Q: What is the starting design, and how does it sit on its target?

A: It is a nanobody against a FeoA family protein from Candidatus Colimorpha enterica. All structures and outcomes here are computed predictions, not measurements.

Q: The target sequence is: MTRKMSELKPGQSGRVTELHNTGDIRRRLLDLGFTPGSVVRCIGKSPLGDPTAFSVKGTVIAVRRADSEKITVAAEERKDNYR

The starting binder, numbered sequentially rather than by an antibody scheme, is: QVQLVESGGGLVQPGGSLRLSCAASGSTSSFNIMGWYRQAPGKQRELVAHIVNAASTLYADSVKGRFTISRDNAKNTVYLQMNSLKPEDTAVYYCNEKALKLGGDFYVSLPGEESWGQGTQVTVSS

In silico complex, binder last:
């Protein structure tokens, strides 16, 4: 079952399945490592609750809900050490 | 960049407490993740706890309920309060900072851009 990346809680991981982002945002997300098959981990939310920090391939990216809700992930229970 | 100096390590009996400090000096980011990692001899370095800015915290399952991470923004210092210490907590504890920089549309910290302290030894032994 897939879910939105925006639905990951701190400490949860998911494997990227699809990106529905478009244009330059899509290109940047792919360049940063949000590619199908990549494992992402939710690190935590900023003080105002958005954006949320995610880790992928050792890179940490703060992604707003408007962008993270357009990325789908498959549930992942594996604990990844992002260092 | 940022230099991190850990302190507060030492030898303590099981069930005891220690408070680790990590003082950050140099330039700092308004969006950062600071945290504590630990490494026991012959084992991989593992996350203990981190704090996103001064808000969202995350703990390793092995330390939940026993350890508390906090941050004093005025002193640019992050603390790890360690209670109910166990022999399994014996390790060198490292402070880490990932300072996210705005790069176009996103705040990002690349793998080579994080800062590490030199480490402080924590030994829990009866």
């Amino acid at each position: 079952m897939t879910r939105k990346m925006s639905e990951l809680k701190p400490g949860q991981s998911g494997r990227v399945t699809e990106l529905h982002n478009t244009g330059d945002i899509r290109r940047r997300l792919l360049d940063l490592g949000f590619t199908p098959g990549s494992v992402v981990r939710c690190i935590g939310k900023s003080p105002l609750g958005d954006p949320t920090a995610f880790s992928v391939k050792g890179t940490v990216i703060a992604v707003r809900r408007a962008d993270s809700e357009k990325i789908t992930v498959a549930a992942e229970e594996r604990k990844d050490n992002y260092r | 960049q940022v230099q991190l100096v850990e302190s507060g390590g030492g030898l303590v009996q099981p069930g005891g407490s220690l408070r680790l400090s990590c003082a950050a000096s140099g330039s700092t980011s308004s969006f950062n993740i600071m945290g504590w990692y630990r490494q026991a001899p012959g084992k991989q370095r593992e996350l203990v706890a981190h704090i996103v800015n001064a808000a969202s915290t995350l703990y390793a399952d092995s330390v939940k309920g026993r350890f508390t991470i906090s941050r004093d923004n005025a002193k640019n210092t992050v603390y790890l309060q360690m209670n109910s210490l166990k022999p399994e907590d014996t390790a060198v504890y490292y402070c880490n900072e990932k300072a996210l920089k705005l790069g176009g549309d996103f705040y990002v910290s690349l793998p080579g851009e994080e800062s590490w302290g030199q480490g402080t030894q924590v030994t829990v032994s009866s």

Which parts touch?

A: In the binder's CDR3, Tyr107 and Ser109 form backbone hydrogen bonds with target strand residues Ala62 and Val60, while Phe106 rests against target Ile25, Arg28, Leu29, Leu32 and Ile61. CDR1 and CDR2 cover the target from Ile43 to Pro47.

Q: Each step changes the binder that is the current lead. What about His50→Leu in CDR2 with Glu114→Leu in CDR3?

A: The pair is predicted to be very harmful. Leucine still touches target Tyr82 but cannot replace histidine's hydrogen bond to the target Ile43 backbone, a plausible cost. Position 114 makes no lasting contact either way.

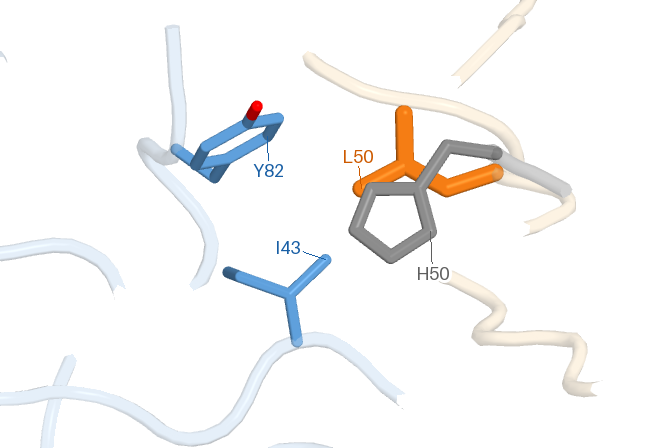
His50→Leu beside target Ile43 and Tyr82, with the old side chain gray, the new one orange and target residues blue. Dashes in these pictures mark polar contacts in a single prediction; some don't hold up in repeat predictions, and the text doesn't count them.

Q: And Gly104→Ser with Phe106→Tyr, both in CDR3?

A: The predicted effect is strongly negative. Tyr106 loses target Ile25 and Leu29, perhaps because its hydroxyl suits that oily patch poorly. Ser104, like the glycine, only grazes target Arg28.

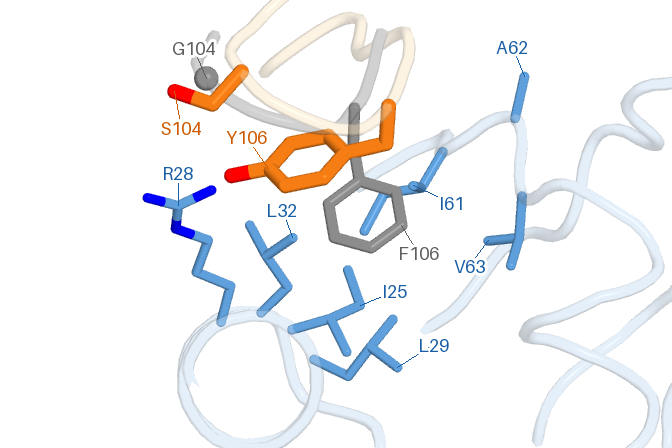
Gly104→Ser and Phe106→Tyr near target Ile25, Arg28, Leu29 and Leu32.

Q: What about Leu100→Met and Tyr107→Val in CDR3?

A: This design is predicted to bind much worse. The original residues meet the target strand at Val60 and Ala62, but the variant has no reliable placement, so contacts cannot explain the loss.

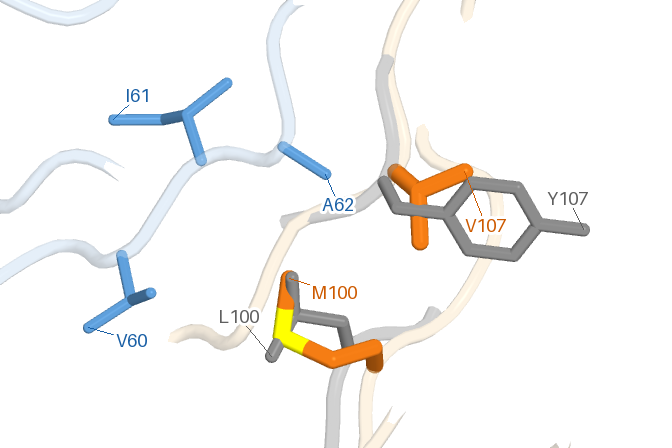
Leu100→Met and Tyr107→Val with target Val60, Ile61 and Ala62.

Q: Suppose Phe106→Tyr comes with Lys98→Phe, also in CDR3?

A: That is predicted to be very harmful. Phe98 touches target Val60 as lysine does, but Tyr106 leaves the target helix for the stretch from Ile61 to Arg64, again suggesting a poorly placed hydroxyl.

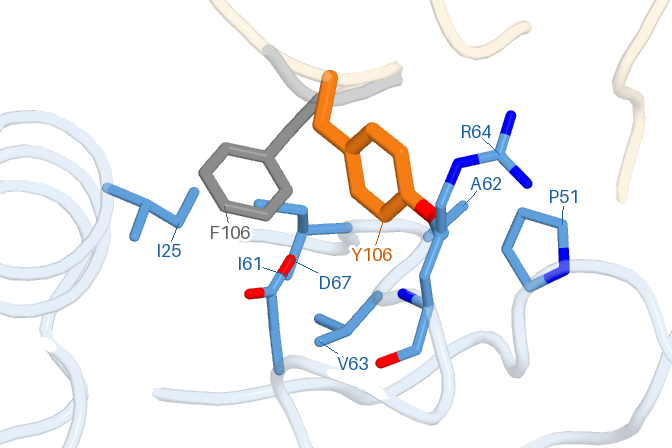
Phe106→Tyr among target Ile25, Ile61, Ala62, Val63 and Arg64.

Q: How do Leu100→Tyr and Gly104→Asp fare?

A: The predicted effect is strongly negative. Leu100 normally lies on target Val60 and Ala62, but this variant's position is too uncertain to say what replaces that.

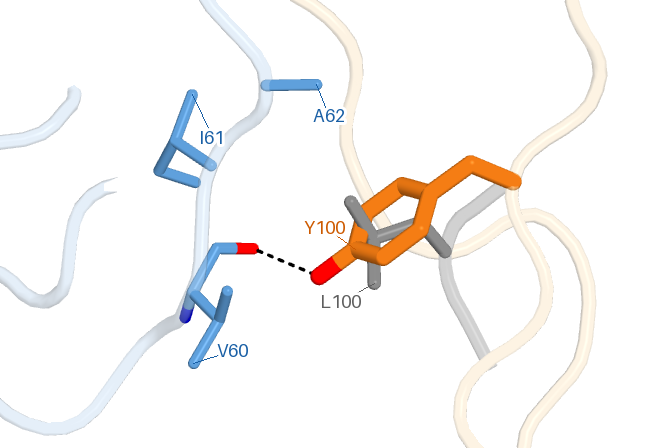
Leu100→Tyr beside target Val60, Ile61 and Ala62.

Q: What about Gly103→Asp and Tyr107→Trp in CDR3?

A: The pair is predicted to be helpful and becomes the current lead. Asp103 keeps its backbone hydrogen bond to target Arg28 and adds a salt bridge with it. Trp107 keeps the strand pairing and also presses against target Ala62. Either could contribute.

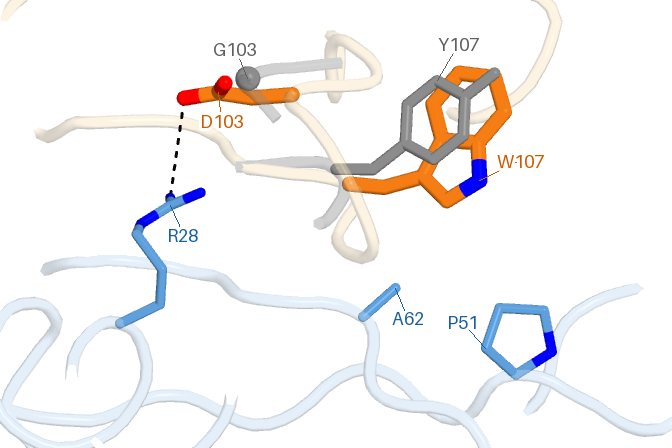
Gly103→Asp and Tyr107→Trp with target Arg28, Pro51 and Ala62.

Q: And Ala54→Pro in CDR2 with Trp107→Tyr?

A: These are predicted to be harmless, with no gain, so the lead stays. Position 54 remains off the target, and Tyr107 gives up packing on target Ala62 but keeps the backbone bond. This hints that Asp103 matters more than the tryptophan, though proline clouds the comparison.

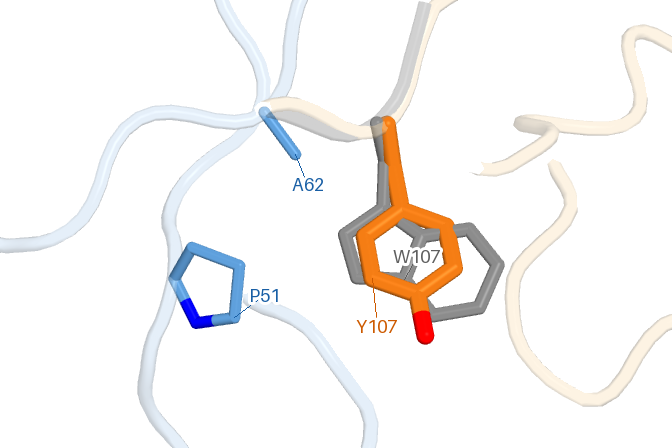
Trp107→Tyr beside target Pro51 and Ala62.

Q: What about Ile33→Val in CDR1 with Trp107→Phe?

A: The predicted effect is neutral, and neither is kept. Val33 still reaches target Ile43, and Phe107 still pairs with target Ala62, so a smaller ring seems tolerable.

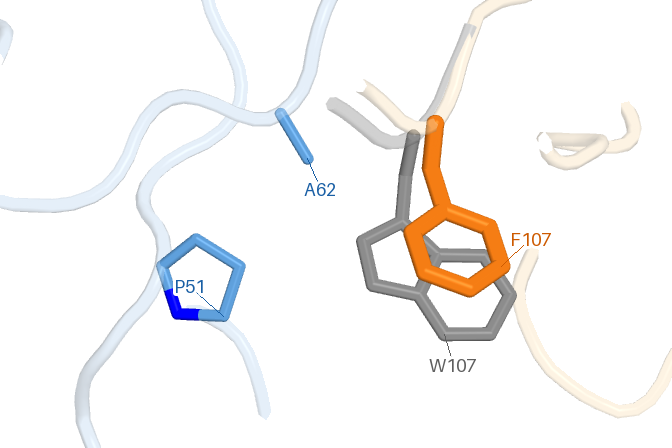
Trp107→Phe beside target Pro51 and Ala62.

Q: How about Leu102→Arg and Val108→Ile in CDR3?

A: This design is predicted to bind better and becomes the current lead. The larger Ile108 reaches target Ile61 as well as Leu32, and binder Trp107 gains target Pro51 and Arg64. Arg102, replacing a leucine without lasting contacts, sits near the like charge of target Arg64, so tighter packing is the likelier explanation.

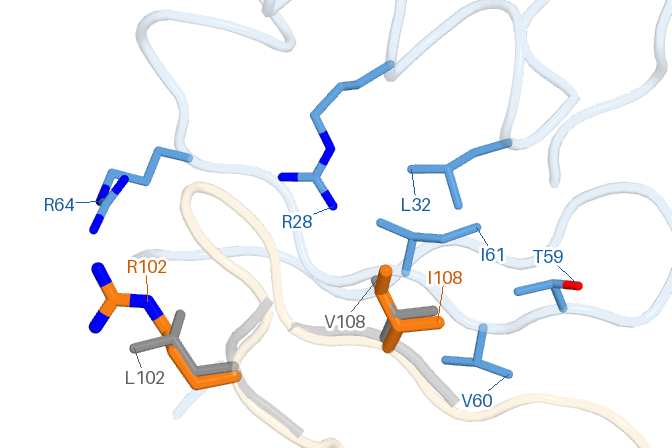
Leu102→Arg and Val108→Ile with target Leu32, Ile61 and Arg64.

Q: And Val52→Thr with Ala54→Asp in CDR2?

A: The predicted effect is positive, making this the current lead. Thr52 shifts from target Gly44 and Lys45 to Ile43 and Gly44. Unlike alanine, Asp54 engages the target, lying against Gly44 and Lys45 and taking over binder Ser56's hydrogen bond to the Lys45 backbone. Binder Phe31 also gains contacts, so the benefit may be shared.

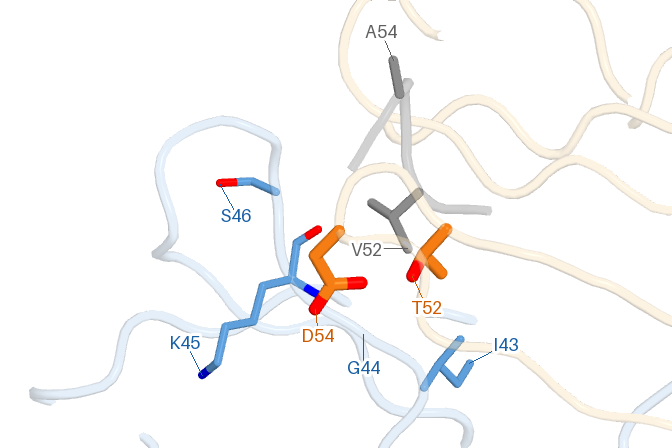
Val52→Thr and Ala54→Asp along target Ile43, Gly44 and Lys45.

Q: What about Thr57→Ile in CDR2 and Ser109→Leu in CDR3?

A: They are predicted to be harmful. Position 57 stays clear of the target, and Leu109 keeps the backbone bond to target Val60. Binder Ile33 loses Val60, but the contacts explain little.

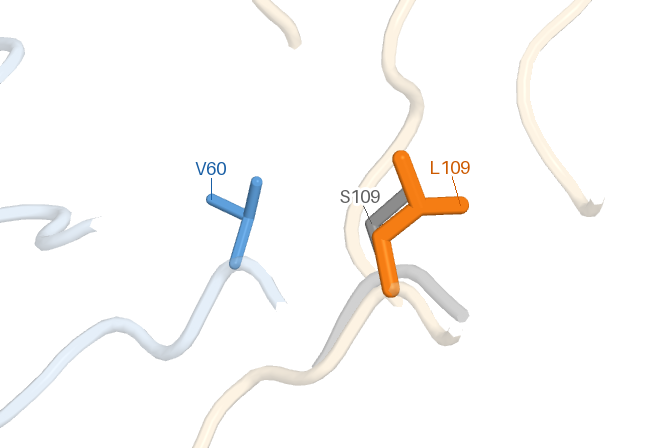
Ser109→Leu beside target Val60.

Q: And Thr52→Tyr with Phe106→Thr?

A: This design is predicted to bind much worse. Small, polar Thr106 retains only target Ile61. Tyr52 gains contacts, including a hydrogen bond to the target Pro51 backbone, but may crowd out binder Phe31, which loses target Lys45 through Pro47.

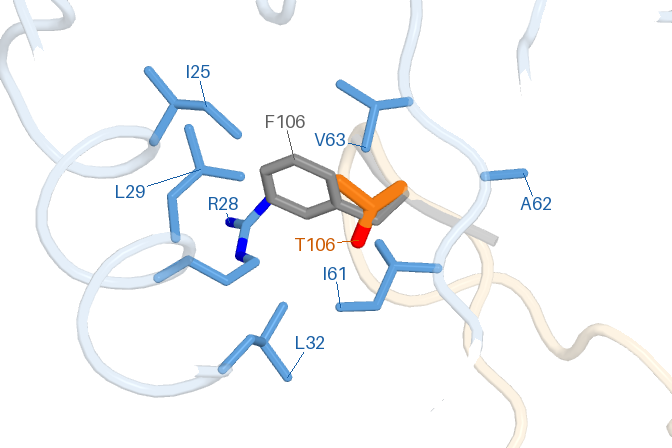
Phe106→Thr near target Ile25, Leu29, Leu32 and Ile61.

Q: What about Asn53→Tyr and Asp54→Tyr in CDR2?

A: The predicted effect is strongly negative. Tyr53 lets go of target Pro47, while Tyr54 moves to target Ser46 and Pro47, losing the hydrogen bond to Lys45. The rings may be too bulky here.

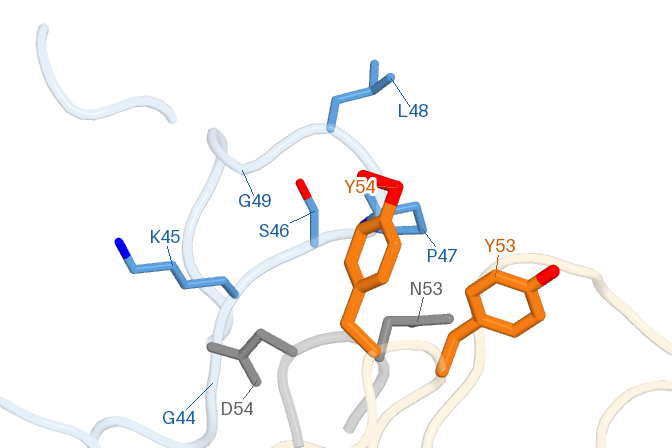
Asn53→Tyr and Asp54→Tyr along target Gly44 to Gly49.

Q: How do Leu58→Asp in CDR2 and Phe106→Val fare?

A: Together they are predicted to be harmless, leaving the lead unchanged. Val106 holds only target Leu32 and Ile61, but Asp58 forms a salt bridge with target Arg41, which leucine merely brushes. That may offset the lost packing, or a small hydrophobic residue may suffice at 106.

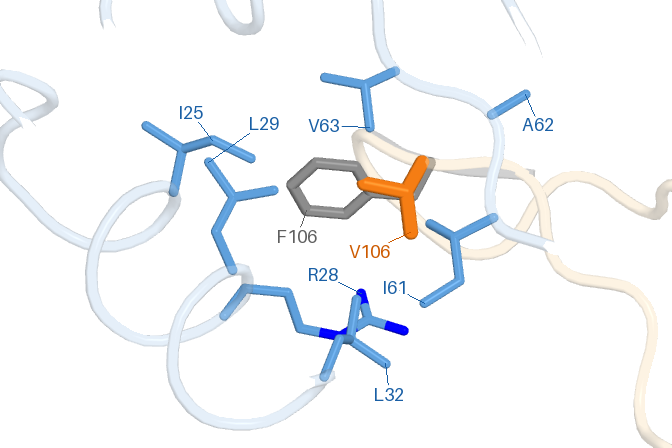
Phe106→Val near target Ile25, Leu29, Leu32 and Ile61.

Q: And Phe31→Asn in CDR1 with Ser109→Thr?

A: That is predicted to be very harmful. Phe31 spans target Lys45, Ser46, Pro47, Pro51 and Ala62, whereas Asn31 keeps only Pro47. Thr109 preserves the bond to target Val60, so the missing ring is the likelier cause.

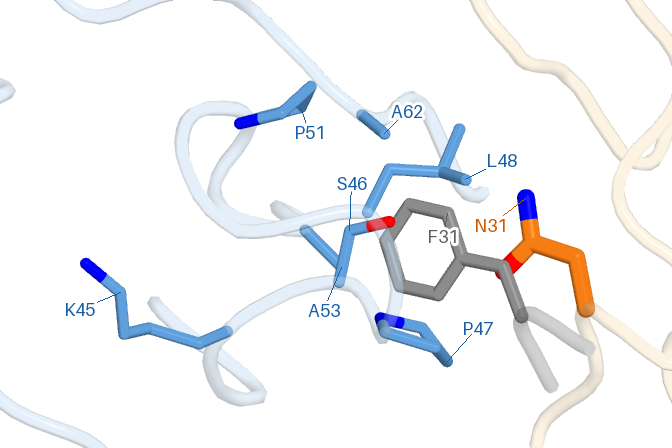
Phe31→Asn among target Lys45, Ser46, Pro47, Pro51 and Ala62.

Q: What about Ile33→Leu with Asp54→Trp?

A: The design is predicted to bind much worse. Leu33 keeps target Ile43 but loses Val60. Trp54 drops the hydrogen bond and covers target Lys45 through Pro47, apparently displacing binder Phe31.

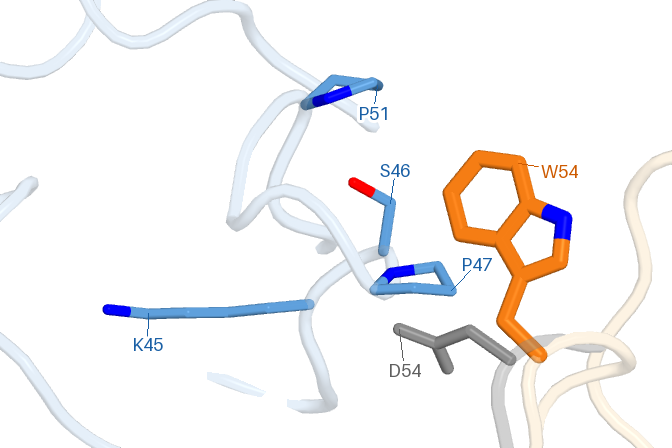
Asp54→Trp with target Lys45, Ser46, Pro47 and Pro51, the old binder laid onto the new pose.

Q: And Phe31→Val with Leu58→Phe?

A: The predicted effect is strongly negative. Phe58 picks up target Gly11, but Val31, like asparagine, reaches only target Pro47. Position 31 seems to need size as well as hydrophobicity.

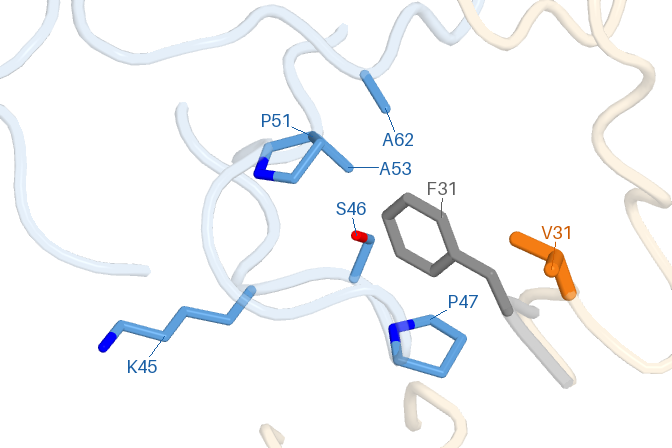
Phe31→Val among target Lys45, Ser46, Pro47, Pro51 and Ala62.

Q: How about Ser56→Arg in CDR2 and Leu110→Ile in CDR3?

A: The pair is predicted to be very harmful. Arg56 keeps target Pro10 and adds Tyr82, while Ile110 loses a faint touch on target Thr59. These small shifts do not explain the drop.

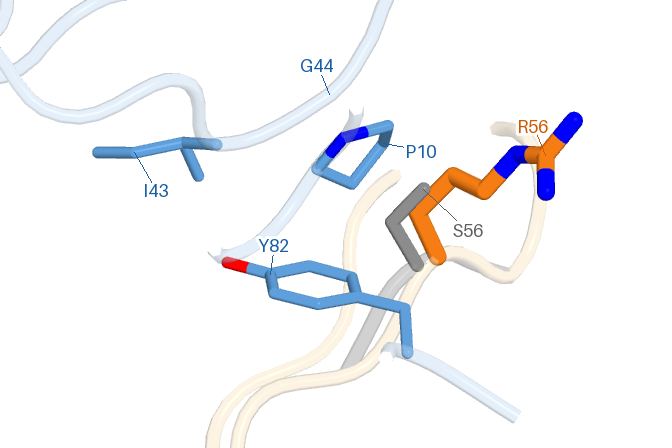
Ser56→Arg near target Pro10, Ile43, Gly44 and Tyr82.

Q: And Leu58→Tyr with Trp107→Ile?

A: This design is predicted to bind much worse. Tyr58 only skims target Arg41 and Lys79. Ile107 still pairs with target Ala62 but loses Pro51 and Arg64. Alongside the valine result, this suggests that 107 prefers a ring to a branched side chain.

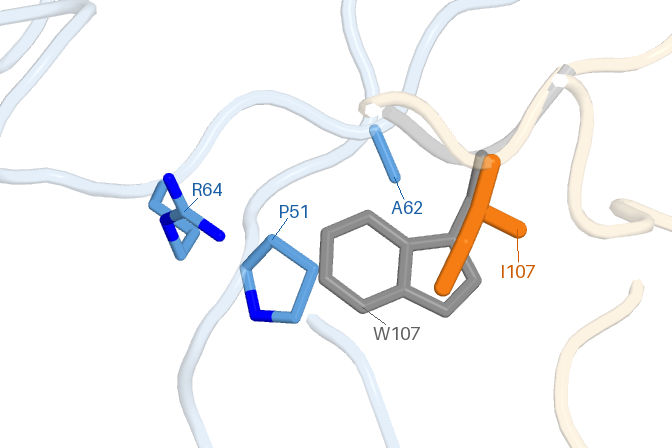
Trp107→Ile beside target Pro51, Ala62 and Arg64.

Q: Which design is best overall?

A: The one carrying Val52→Thr, Ala54→Asp, Leu102→Arg, Gly103→Asp, Tyr107→Trp and Val108→Ile. It is predicted to bind much better than the start, with a confidently modelled interface.

Its sequence is: QVQLVESGGGLVQPGGSLRLSCAASGSTSSFNIMGWYRQAPGKQRELVAHITNDASTLYADSVKGRFTISRDNAKNTVYLQMNSLKPEDTAVYYCNEKALKRDGDFWISLPGEESWGQGTQVTVSS

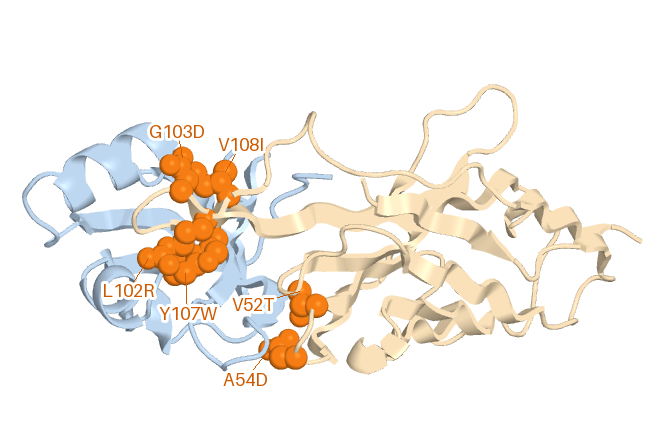
The final complex, with the target pale blue, the binder pale orange and side chains differing from the start as orange spheres.

Q: What does this target want from a binder?

A: The predictions favor backbone pairing from binder positions 107 and 109 to target Ala62 and Val60, with an aromatic ring at 107. They favor hydrophobic side chains at 106 and 108 against target Leu32 and Ile61, and phenylalanine at 31 across the target's Pro47 loop. Aspartate suits 103, opposite target Arg28, and 54, beside the target Lys45 backbone.

They disfavor shrinking Phe31, adding bulky rings at 52 to 54, hydroxyl-bearing residues at 106 and branched ones at 107. His50, Leu100 and Ser109 also seem best left alone. Because every step changes two residues, each single-position preference remains an inference.